The target was an HTH cro/C1-type domain-containing protein from Bacteroidales.

Target sequence: MKPLGQLIKEELAAQERSVSWFARKLNIDRSNVYRLFQKNSIDTLLLARICRVLGKNFFEILSGEFDRVHNSRQ

Starting nanobody, numbered sequentially along the chain: QVQLQESGGGLVQAGGSLRLSCKASGISISSVLTTWYRQAPGKERELVALINGGKPIHTVDSVKGRFTISRDNVQNTVYLEMNNLKPEDTAVYYCNAVDLDDLEEYWGQGTQVTVSS

Predicted complex (target, then binder):
């Protein structure tokens, strides 16, 4: 799985939304958004807010990866 | 009043095991996203594992295969089973709960885990 921050960056780009727009919606500055894109792990509340802003359930993506690894045949 | 109470920390030799508990009151663990975080001295807090309801969602790579998150709905408790502990796992471990419907967040007080070499 790609790092979680990279998945968020790709979704933002797919929705054609700017980093400035995303920073405003999250009420954080732009530098923190760029740092977010580099992270493998994001605090749970922040991730929940990101899911609401982008309309995408990143927790399901994490859950799918967990199931694949733990259900990958015995 | 929502409260989270961690327990099960302590001193253990490298290679050993511990089981942390996070007992919830005032909220059902089946209705929230529960996360274990840890913070070592001089480091930022990092997410370790998370579970939604009864389904483990994520365990970070540094502890993958060694730590398991689970829950017991009857006891209203989330557990972190830690195996093959390393000195690098030394930290204060925090239980966190987020209600995804209203984005309310709750923290426990933390429990110290110390792994001696």
């Amino acid at each position: 799985m790609k790092p979680l921050g990279q998945l968020i960056k790709e979704e933002l780009a797919a929705q054609e939304r700017s980093v400035s727009w995303f920073a405003r919606k999250l009420n954080i500055d732009r530098s923190n958004v760029y740092r977010l894109f580099q992270k493998n792990s994001i605090d749970t509340l922040l991730l929940a807010r990101i899911c609401r802003v982008l309309g995408k359930n990143f927790f399901e993506i994490l859950s799918g990866e967990f199931d694949r690894v733990h259900n990958s045949r015995q | 009043q929502v409260q989270l109470q961690e327990s099960g920390g302590g001193l253990v030799q490298a290679g050993g095991s511990l089981r942390l508990s996070c007992k919830a009151s005032g909220i059902s663990i089946s209705s929230v996203l529960t996360t274990w975080y840890r913070q070592a001295p001089g480091k930022e807090r990092e997410l370790v594992a998370l579970i939604n309801g009864g389904k483990p969602i994520h365990t970070v790579d540094s502890v993958k295969g060694r730590f398991t998150i689970s829950r017991d709905n009857v006891q209203n408790t989330v557990y972190l089973e830690m195996n093959n502990l390393k000195p690098e796992d030394t930290a204060v471990y925090y239980c966190n709960a987020v209600d995804l419907d209203d984005l309310e967040e709750y923290w426990g007080q933390g429990t110290q885990v110390t792994v001696s070499s």

All structures and binding effects here were computed, and only experiments could confirm them.

## Trial 1

Leu50Met, Pro56Ile, Asn96Gln and Glu105Tyr, made together in the binder, gave a probable large impairment. Originally, Pro56 had rested on target Phe66 and Glu105 on target Leu45, while Leu50 and Asn96 only grazed the target's Phe59 and Thr44, respectively. The variant could not be placed reliably, so its contacts were unknown. Losing a rigid proline may have loosened CDR2, but no single substitution could be blamed.

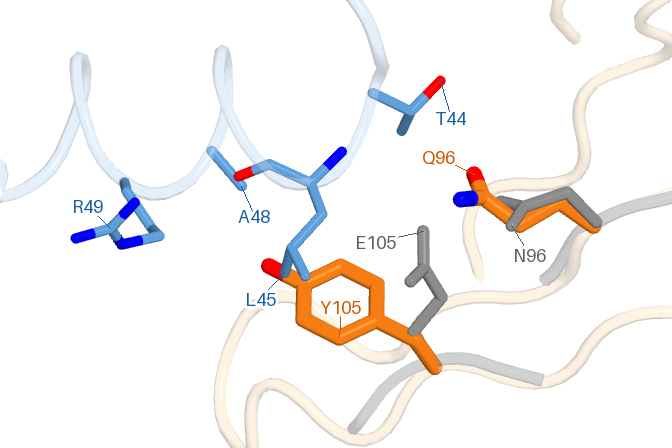
Glu105Tyr and Asn96Gln overlaid on the baseline pose near target Thr44, Leu45, Ala48 and Arg49, with old side chains gray, new ones orange and target residues blue. The close-ups each come from a single predicted structure, whose polar contacts are dashed; the text counts only contacts that most of the models share.

## Trial 2

Carrying Leu33Gln, Thr35Met and Asp102Leu, the binder was predicted to attach much less firmly. In CDR1, Leu33 had packed against target Thr44 and Phe59, and Thr35 had hydrogen-bonded to Thr44. Asp102 in CDR3 had only brushed target Arg52. No dependable pose emerged. Plausibly, glutamine was too polar for the phenylalanine surface, or methionine missed the hydroxyl that threonine had supplied.

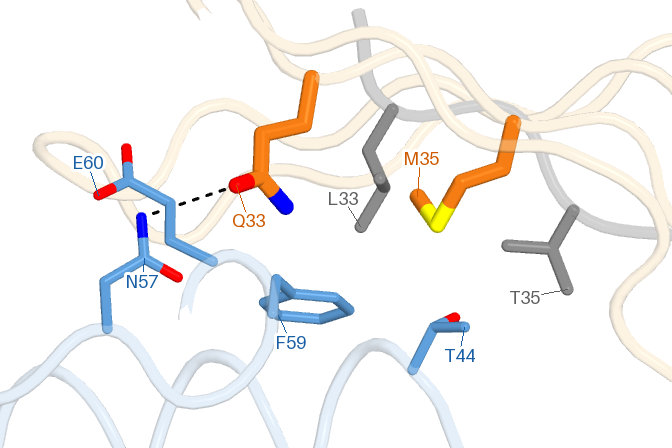
Leu33Gln and Thr35Met near target Thr44, Asn57, Phe59 and Glu60.

## Trial 3

When Leu100Ala alone was introduced, predicted binding weakened sharply, and the binder's position became uncertain. This CDR3 residue had made a backbone hydrogen bond to target Arg52. Alanine retains the same backbone groups, so that contact did not explain the loss. Leucine's nonpolar bulk may have been needed to seat the loop.

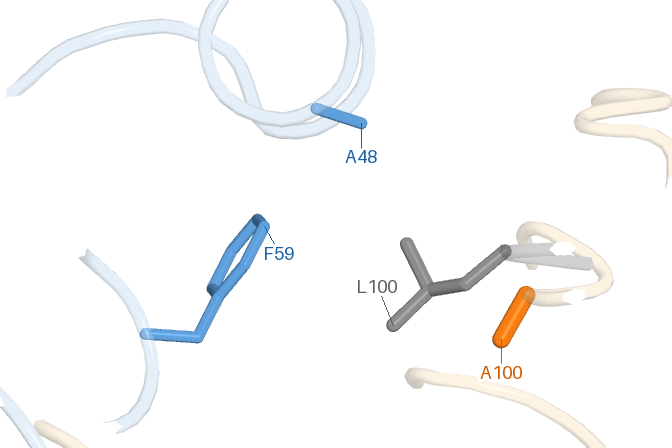
Leu100Ala overlaid on the baseline pose near target Ala48 and Phe59.

## Trial 4

Against the baseline, Glu104Val was predicted to make a much better binder. Neither side chain at this CDR3 position touched the target consistently, but the neighboring Leu103 gained packing against target Ala48 and Arg49. The effect therefore appeared indirect: valine, which is uncharged and favors an extended backbone, may have helped position the loop. This variant became the baseline.

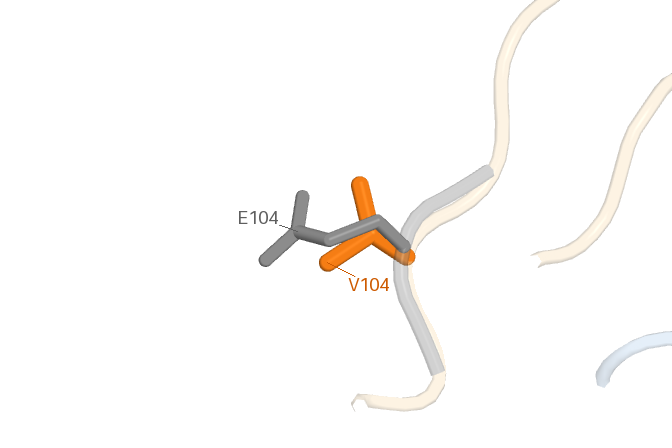
Glu104Val, with no target residue close enough to be drawn.

## Trial 5

Introducing Ile57His, Leu100Ala, Leu103Ile and Glu105Pro greatly lowered the computed affinity, leaving no credible pose. Binder Ile57 had packed on target Phe59 and Ser63. In CDR3, Leu100 had bonded through its backbone to target Arg52, Leu103 had covered the target's Ala48, Arg49 and Arg52, and Glu105 had lain against its Leu45. Leu100Ala had already been damaging alone, so the result said little about the other substitutions.

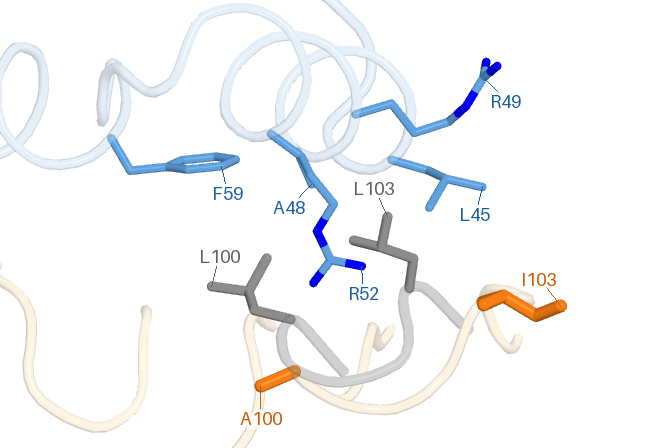
Leu103Ile and Leu100Ala overlaid on the baseline pose near target Leu45, Ala48, Arg49, Arg52 and Phe59.

## Trial 6

The combination of Leu33Ile, Ile57Ser, His58Lys and Asn96Ser amounted to a probable severe impairment. In the baseline, binder Leu33 and Ile57 both touched target Phe59, His58 leaned on target Leu62, and Asn96 hydrogen-bonded to target Thr44. The variant's placement was too uncertain to assign contacts. The short, polar serine at 57 may have left Phe59 poorly covered, although the substitutions could not be separated.

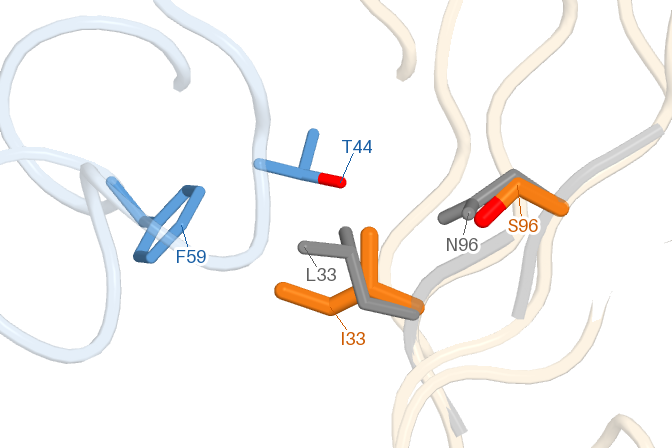
Leu33Ile and Asn96Ser overlaid on the baseline pose near target Thr44 and Phe59.

## Trial 7

With Leu33His, Val98Ala, Asp101Glu and Leu103Lys, the binder was expected to hold the target far less firmly, and no reliable complex was obtained. Leu33 had packed on target Thr44 and Phe59, Val98 on target Leu45, and Leu103 on target Ala48, Arg49 and Arg52. The backbone of Asp101 had also bonded to that last arginine. Three nonpolar side chains thus became smaller or more polar, and the lysine may have been repelled by the two arginines.

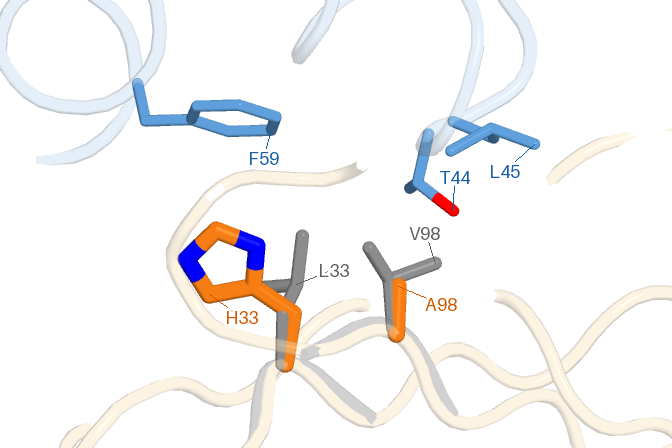
Leu33His and Val98Ala overlaid on the baseline pose near target Thr44, Leu45 and Phe59.

## Trial 8

Once Thr35Leu, His58Ile, Val98Trp and Leu103Ser were introduced, modelled binding weakened greatly. Thr35, His58 and Val98 had rested on the target's Thr44, Leu62 and Leu45, respectively, and Leu103 on its Ala48 and nearby arginines. With no trustworthy pose, the cause stayed open. Tryptophan may have crowded a space sized for valine, while serine offered little of leucine's packing surface.

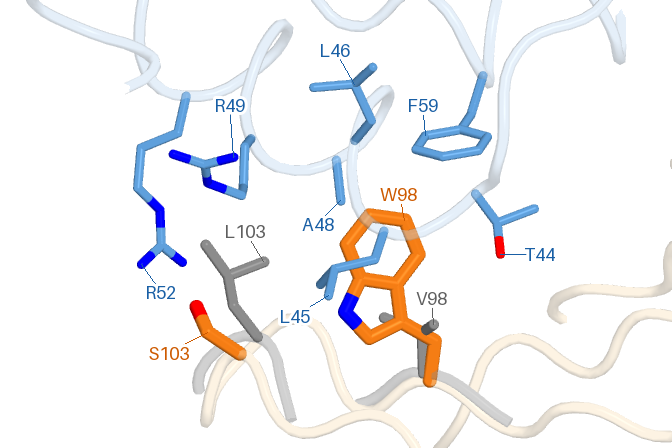
Leu103Ser and Val98Trp overlaid on the baseline pose near target Thr44, Leu45, Ala48, Arg49 and Arg52.

## Trial 9

Relative to the baseline, Leu33Val, Asn52Tyr and His58Tyr were predicted to yield a better binder. Val33 kept the contacts with target Thr44 and Phe59. In CDR2, Asn52 had made no lasting contact, whereas Tyr52 hydrogen-bonded to target Asn57 and Glu60 and packed on target Phe59, Glu60 and Ser63. Position 58 exchanged target Leu62 for target Ser41.

Elsewhere, binder Leu50 gained packing on target Phe59 and Lys55 on target Phe66 and Asp67, while framework Tyr37 lost a hydrogen bond to target Thr44. Tyr52 was a plausible contributor, since a ring bearing a hydroxyl suits a partly nonpolar, partly polar surface, but it was not tested alone. All three substitutions entered the baseline.

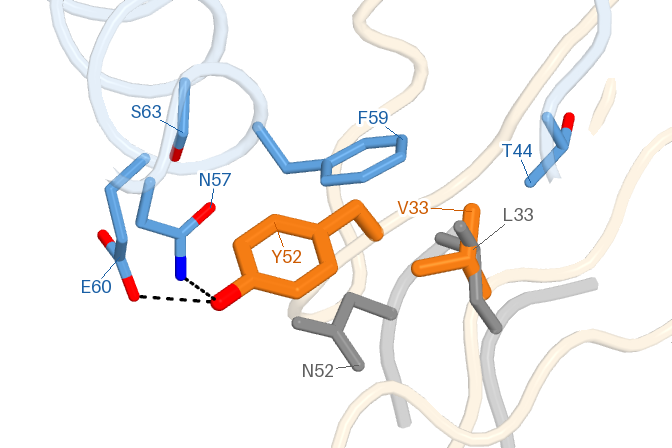
Asn52Tyr and Leu33Val near target Thr44, Asn57, Phe59, Glu60 and Ser63.

## Trial 10

Introducing Ser31Thr kept the predicted affinity about the same. Neither residue at this CDR1 position made a persistent contact, so the extra methyl group apparently had nothing on the target to pack against or obstruct. The baseline retained serine.

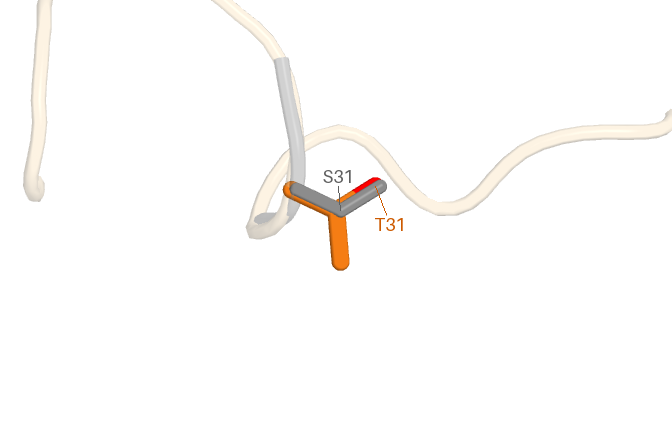
Ser31Thr, with no target residue near enough to be shown.

## Trial 11

Ile57Val in the binder was a probable impairment. Isoleucine had reached target Phe59, Leu62 and Ser63, but valine, one carbon smaller, reached only the last two. Binder Tyr52 also lost its hydrogen bond to target Glu60, and Lys55 lost both a hydrogen bond to target Ser63 and its packing on target Phe66. Isoleucine's reach toward Phe59 seemed to steady the surrounding CDR2 contacts, so it was kept.

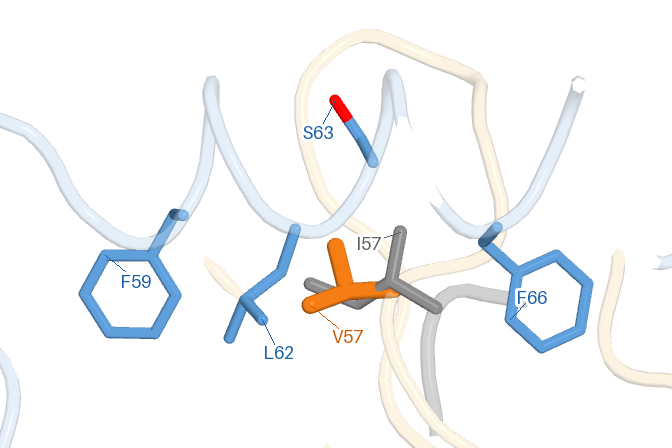
Ile57Val near target Phe59, Leu62, Ser63 and Phe66.

## Trial 12

Bearing Tyr58Ile, Asn96Met and Leu103Gln, the binder was predicted to attach far more weakly and could not be positioned with confidence. Tyr58 had lain against target Ser41, and Asn96 had only skimmed target Thr44. Leu103 had the broadest contact of the three, across target Ala48, Arg49 and Arg52, which made its polar replacement a reasonable suspect.

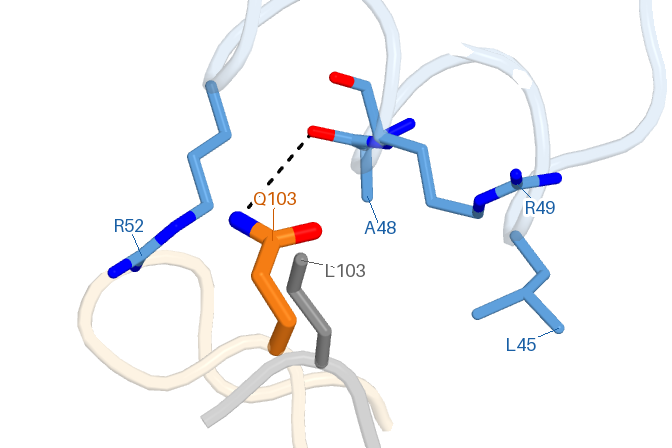
Leu103Gln near target Leu45, Ala48, Arg49 and Arg52.

## Trial 13

When Leu103Gln was introduced by itself, computed binding weakened greatly. Glutamine still packed on target Arg49 and Arg52, but it hydrogen-bonded to the backbone of target Ala48 where leucine had packed against that residue. Binder Leu100 meanwhile lost its backbone bond to Arg52.

A new hydrogen bond was therefore no guarantee of improvement. Arginine has a hydrocarbon stem beneath its charged tip, and these stems, together with alanine, probably formed a surface that suited leucine's shape and nonpolar character. This substitution alone could have accounted for much of the preceding trial's loss.

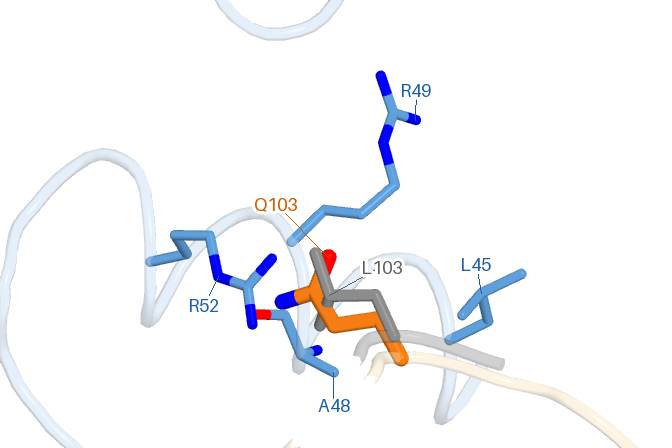
Leu103Gln beside target Leu45, Ala48, Arg49 and Arg52.

## Trial 14

Compared with the baseline, Leu50Phe, Tyr52Gln, Tyr58Glu and Leu103Phe were predicted to leave a much poorer binder, with no well-defined pose. Binder Leu50 and Tyr52 had shared target Phe59, with Tyr52 also bonding to target Asn57 and Glu60. Tyr58 had touched target Ser41, and Leu103 the patch around target Ala48. Removing two rings while adding two at leucine sites may have spoiled the fit, even though phenylalanine is also nonpolar.

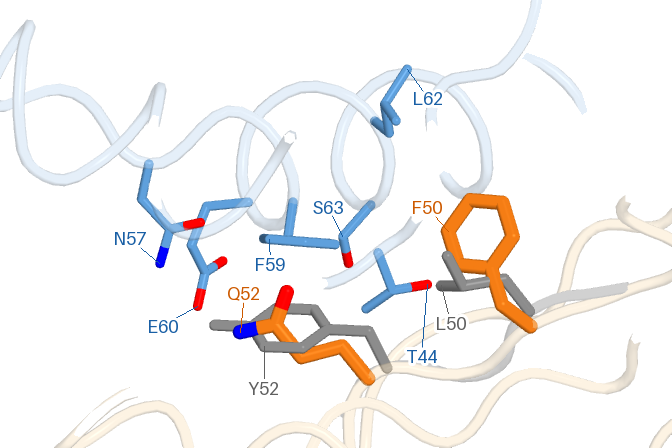
Tyr52Gln and Leu50Phe overlaid on the baseline pose near target Thr44, Asn57, Phe59, Glu60 and Ser63.

## Trial 15

Introducing Lys55Arg, Asp102Leu and Glu105Gln sharply lowered the expected affinity, and the binder adopted a different pose. Lys55 had formed a salt bridge with target Asp67, hydrogen-bonded to target Ser63 and packed on target Phe66. Arg55 held no stable contact despite having the same charge. Position 102 went from grazing target Arg52 to grazing Phe66, and position 105 left target Leu45 to hydrogen-bond with target Glu60 and Ser63. Because the whole binder had moved, these differences could not be read as local effects.

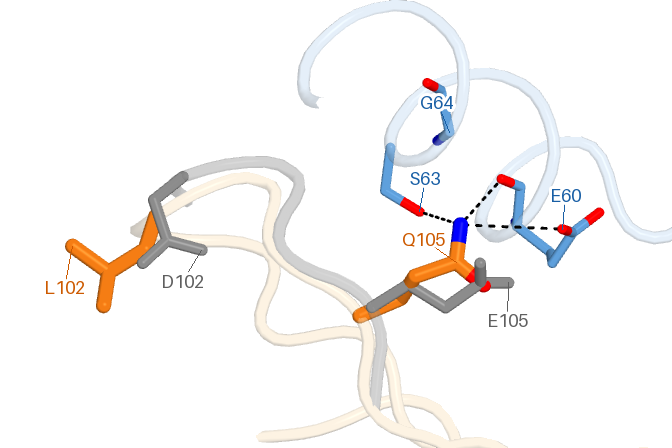
Glu105Gln and Asp102Leu near target Glu60, Ser63 and Gly64, with the old binder overlaid on the new pose.

## Trial 16

Tyr52Leu, Ile57Ser and Leu103Tyr together produced a probable large impairment, with a shifted pose. Binder Leu52 kept only the packing on target Phe59, having no hydroxyl to bond with target Asn57 and Glu60. Ser57 merely brushed target Ser63, whereas Tyr103 touched the same residues as leucine had.

Binder Lys55 lost its hydrogen bond and packing around target Ser63, Phe66 and Asp67. New contacts from binder Tyr37, Pro56 and Tyr58 evidently did not compensate. The pattern pointed toward CDR2, without clearing Tyr103.

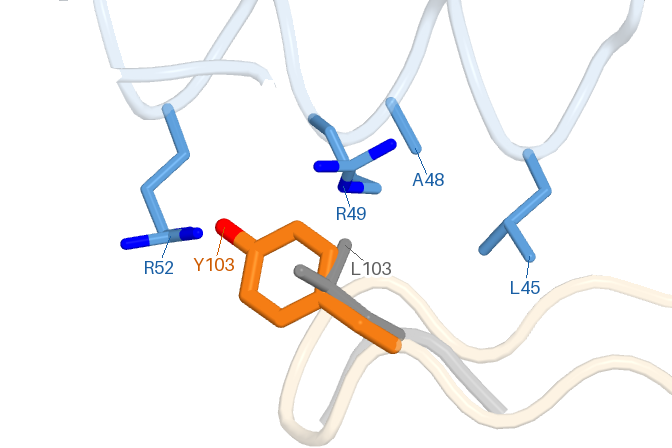
Leu103Tyr near target Leu45, Ala48, Arg49 and Arg52.

## Trial 17

Carrying Ile29Leu, Val32His, Gly53Lys and Asp101Glu, the binder was predicted to attach more firmly. CDR1 positions 29 and 32 had no regular target contact before or after, and Glu101 preserved the backbone hydrogen bond to target Arg52. In CDR2, Lys53 formed a salt bridge with target Glu60, where glycine had made no steady contact. That charge pairing offered the most direct explanation, although its share was not isolated. All four substitutions were carried forward.

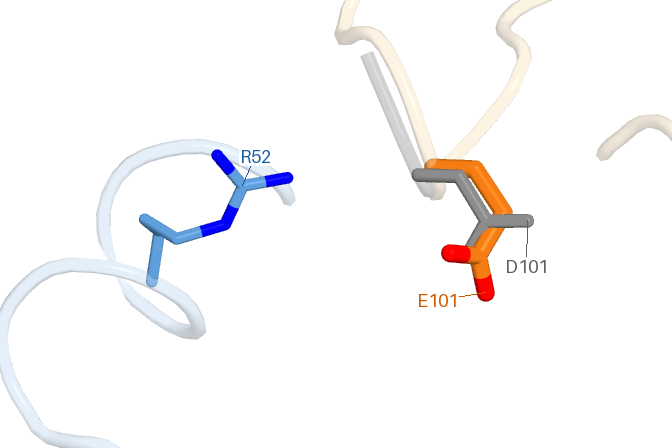
Asp101Glu beside target Arg52.

## Trial 18

When Gly54Asp, Glu101Asp and Glu105Gln were introduced, predicted binding weakened. Position 54 still had no consistent contact, Asp101 kept the backbone bond to target Arg52, and Gln105 still packed on target Leu45. The contacts thus did not explain the decline, though losing glycine's flexibility or altering the charges may have mattered. The baseline was retained.

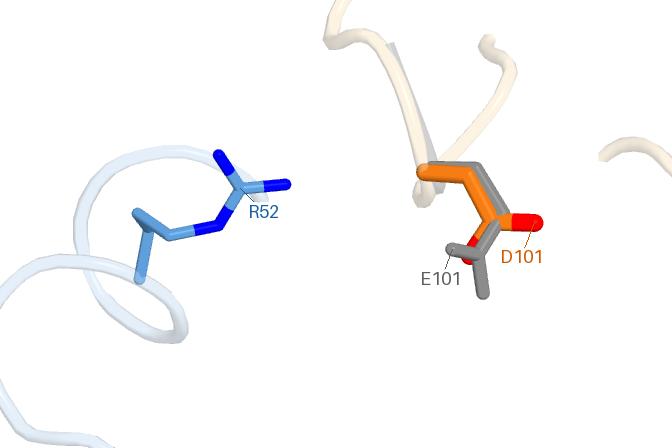
Glu101Asp beside target Arg52.

## The resulting design

The best design overall came from trial 17 and carried Ile29Leu, Val32His, Leu33Val, Asn52Tyr, Gly53Lys, His58Tyr, Asp101Glu and Glu104Val. It had a confidently modelled interface and was predicted to bind far better than the starting nanobody.

Final sequence: QVQLQESGGGLVQAGGSLRLSCKASGISLSSHVTTWYRQAPGKERELVALIYKGKPIYTVDSVKGRFTISRDNVQNTVYLEMNNLKPEDTAVYYCNAVDLEDLVEYWGQGTQVTVSS

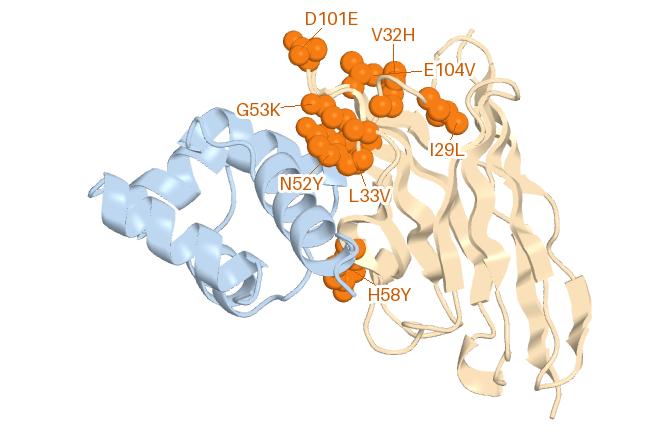
The whole final complex, with the target pale blue, the binder pale orange and side chains differing from the start as orange spheres.

## What the predictions favored

The predictions favored nonpolar cover for target Phe59, supplied by binder Val33, Leu50, Tyr52, Ile57 and Leu100. Polar partners bordered this core: binder Tyr52 bonded to target Asn57 and Glu60, while binder Lys53 and Lys55 paired with target Glu60 and Asp67. At target Asp43 and Thr44, binder Arg45 provided a positive charge and Thr35 and Tyr37 provided hydrogen bonds. These roles rested on contacts and grouped substitutions, or on contacts alone.

In CDR3, the predictions favored leucines at 100 and 103 against target Ala48, with the backbone at 100 and 101 bonding to target Arg52. Valine was preferred to glutamate at 104 despite having no steady contact. The clearest changes to avoid, each tested alone, were shrinking Leu100 to alanine, shortening Ile57 to valine and replacing Leu103 with polar glutamine.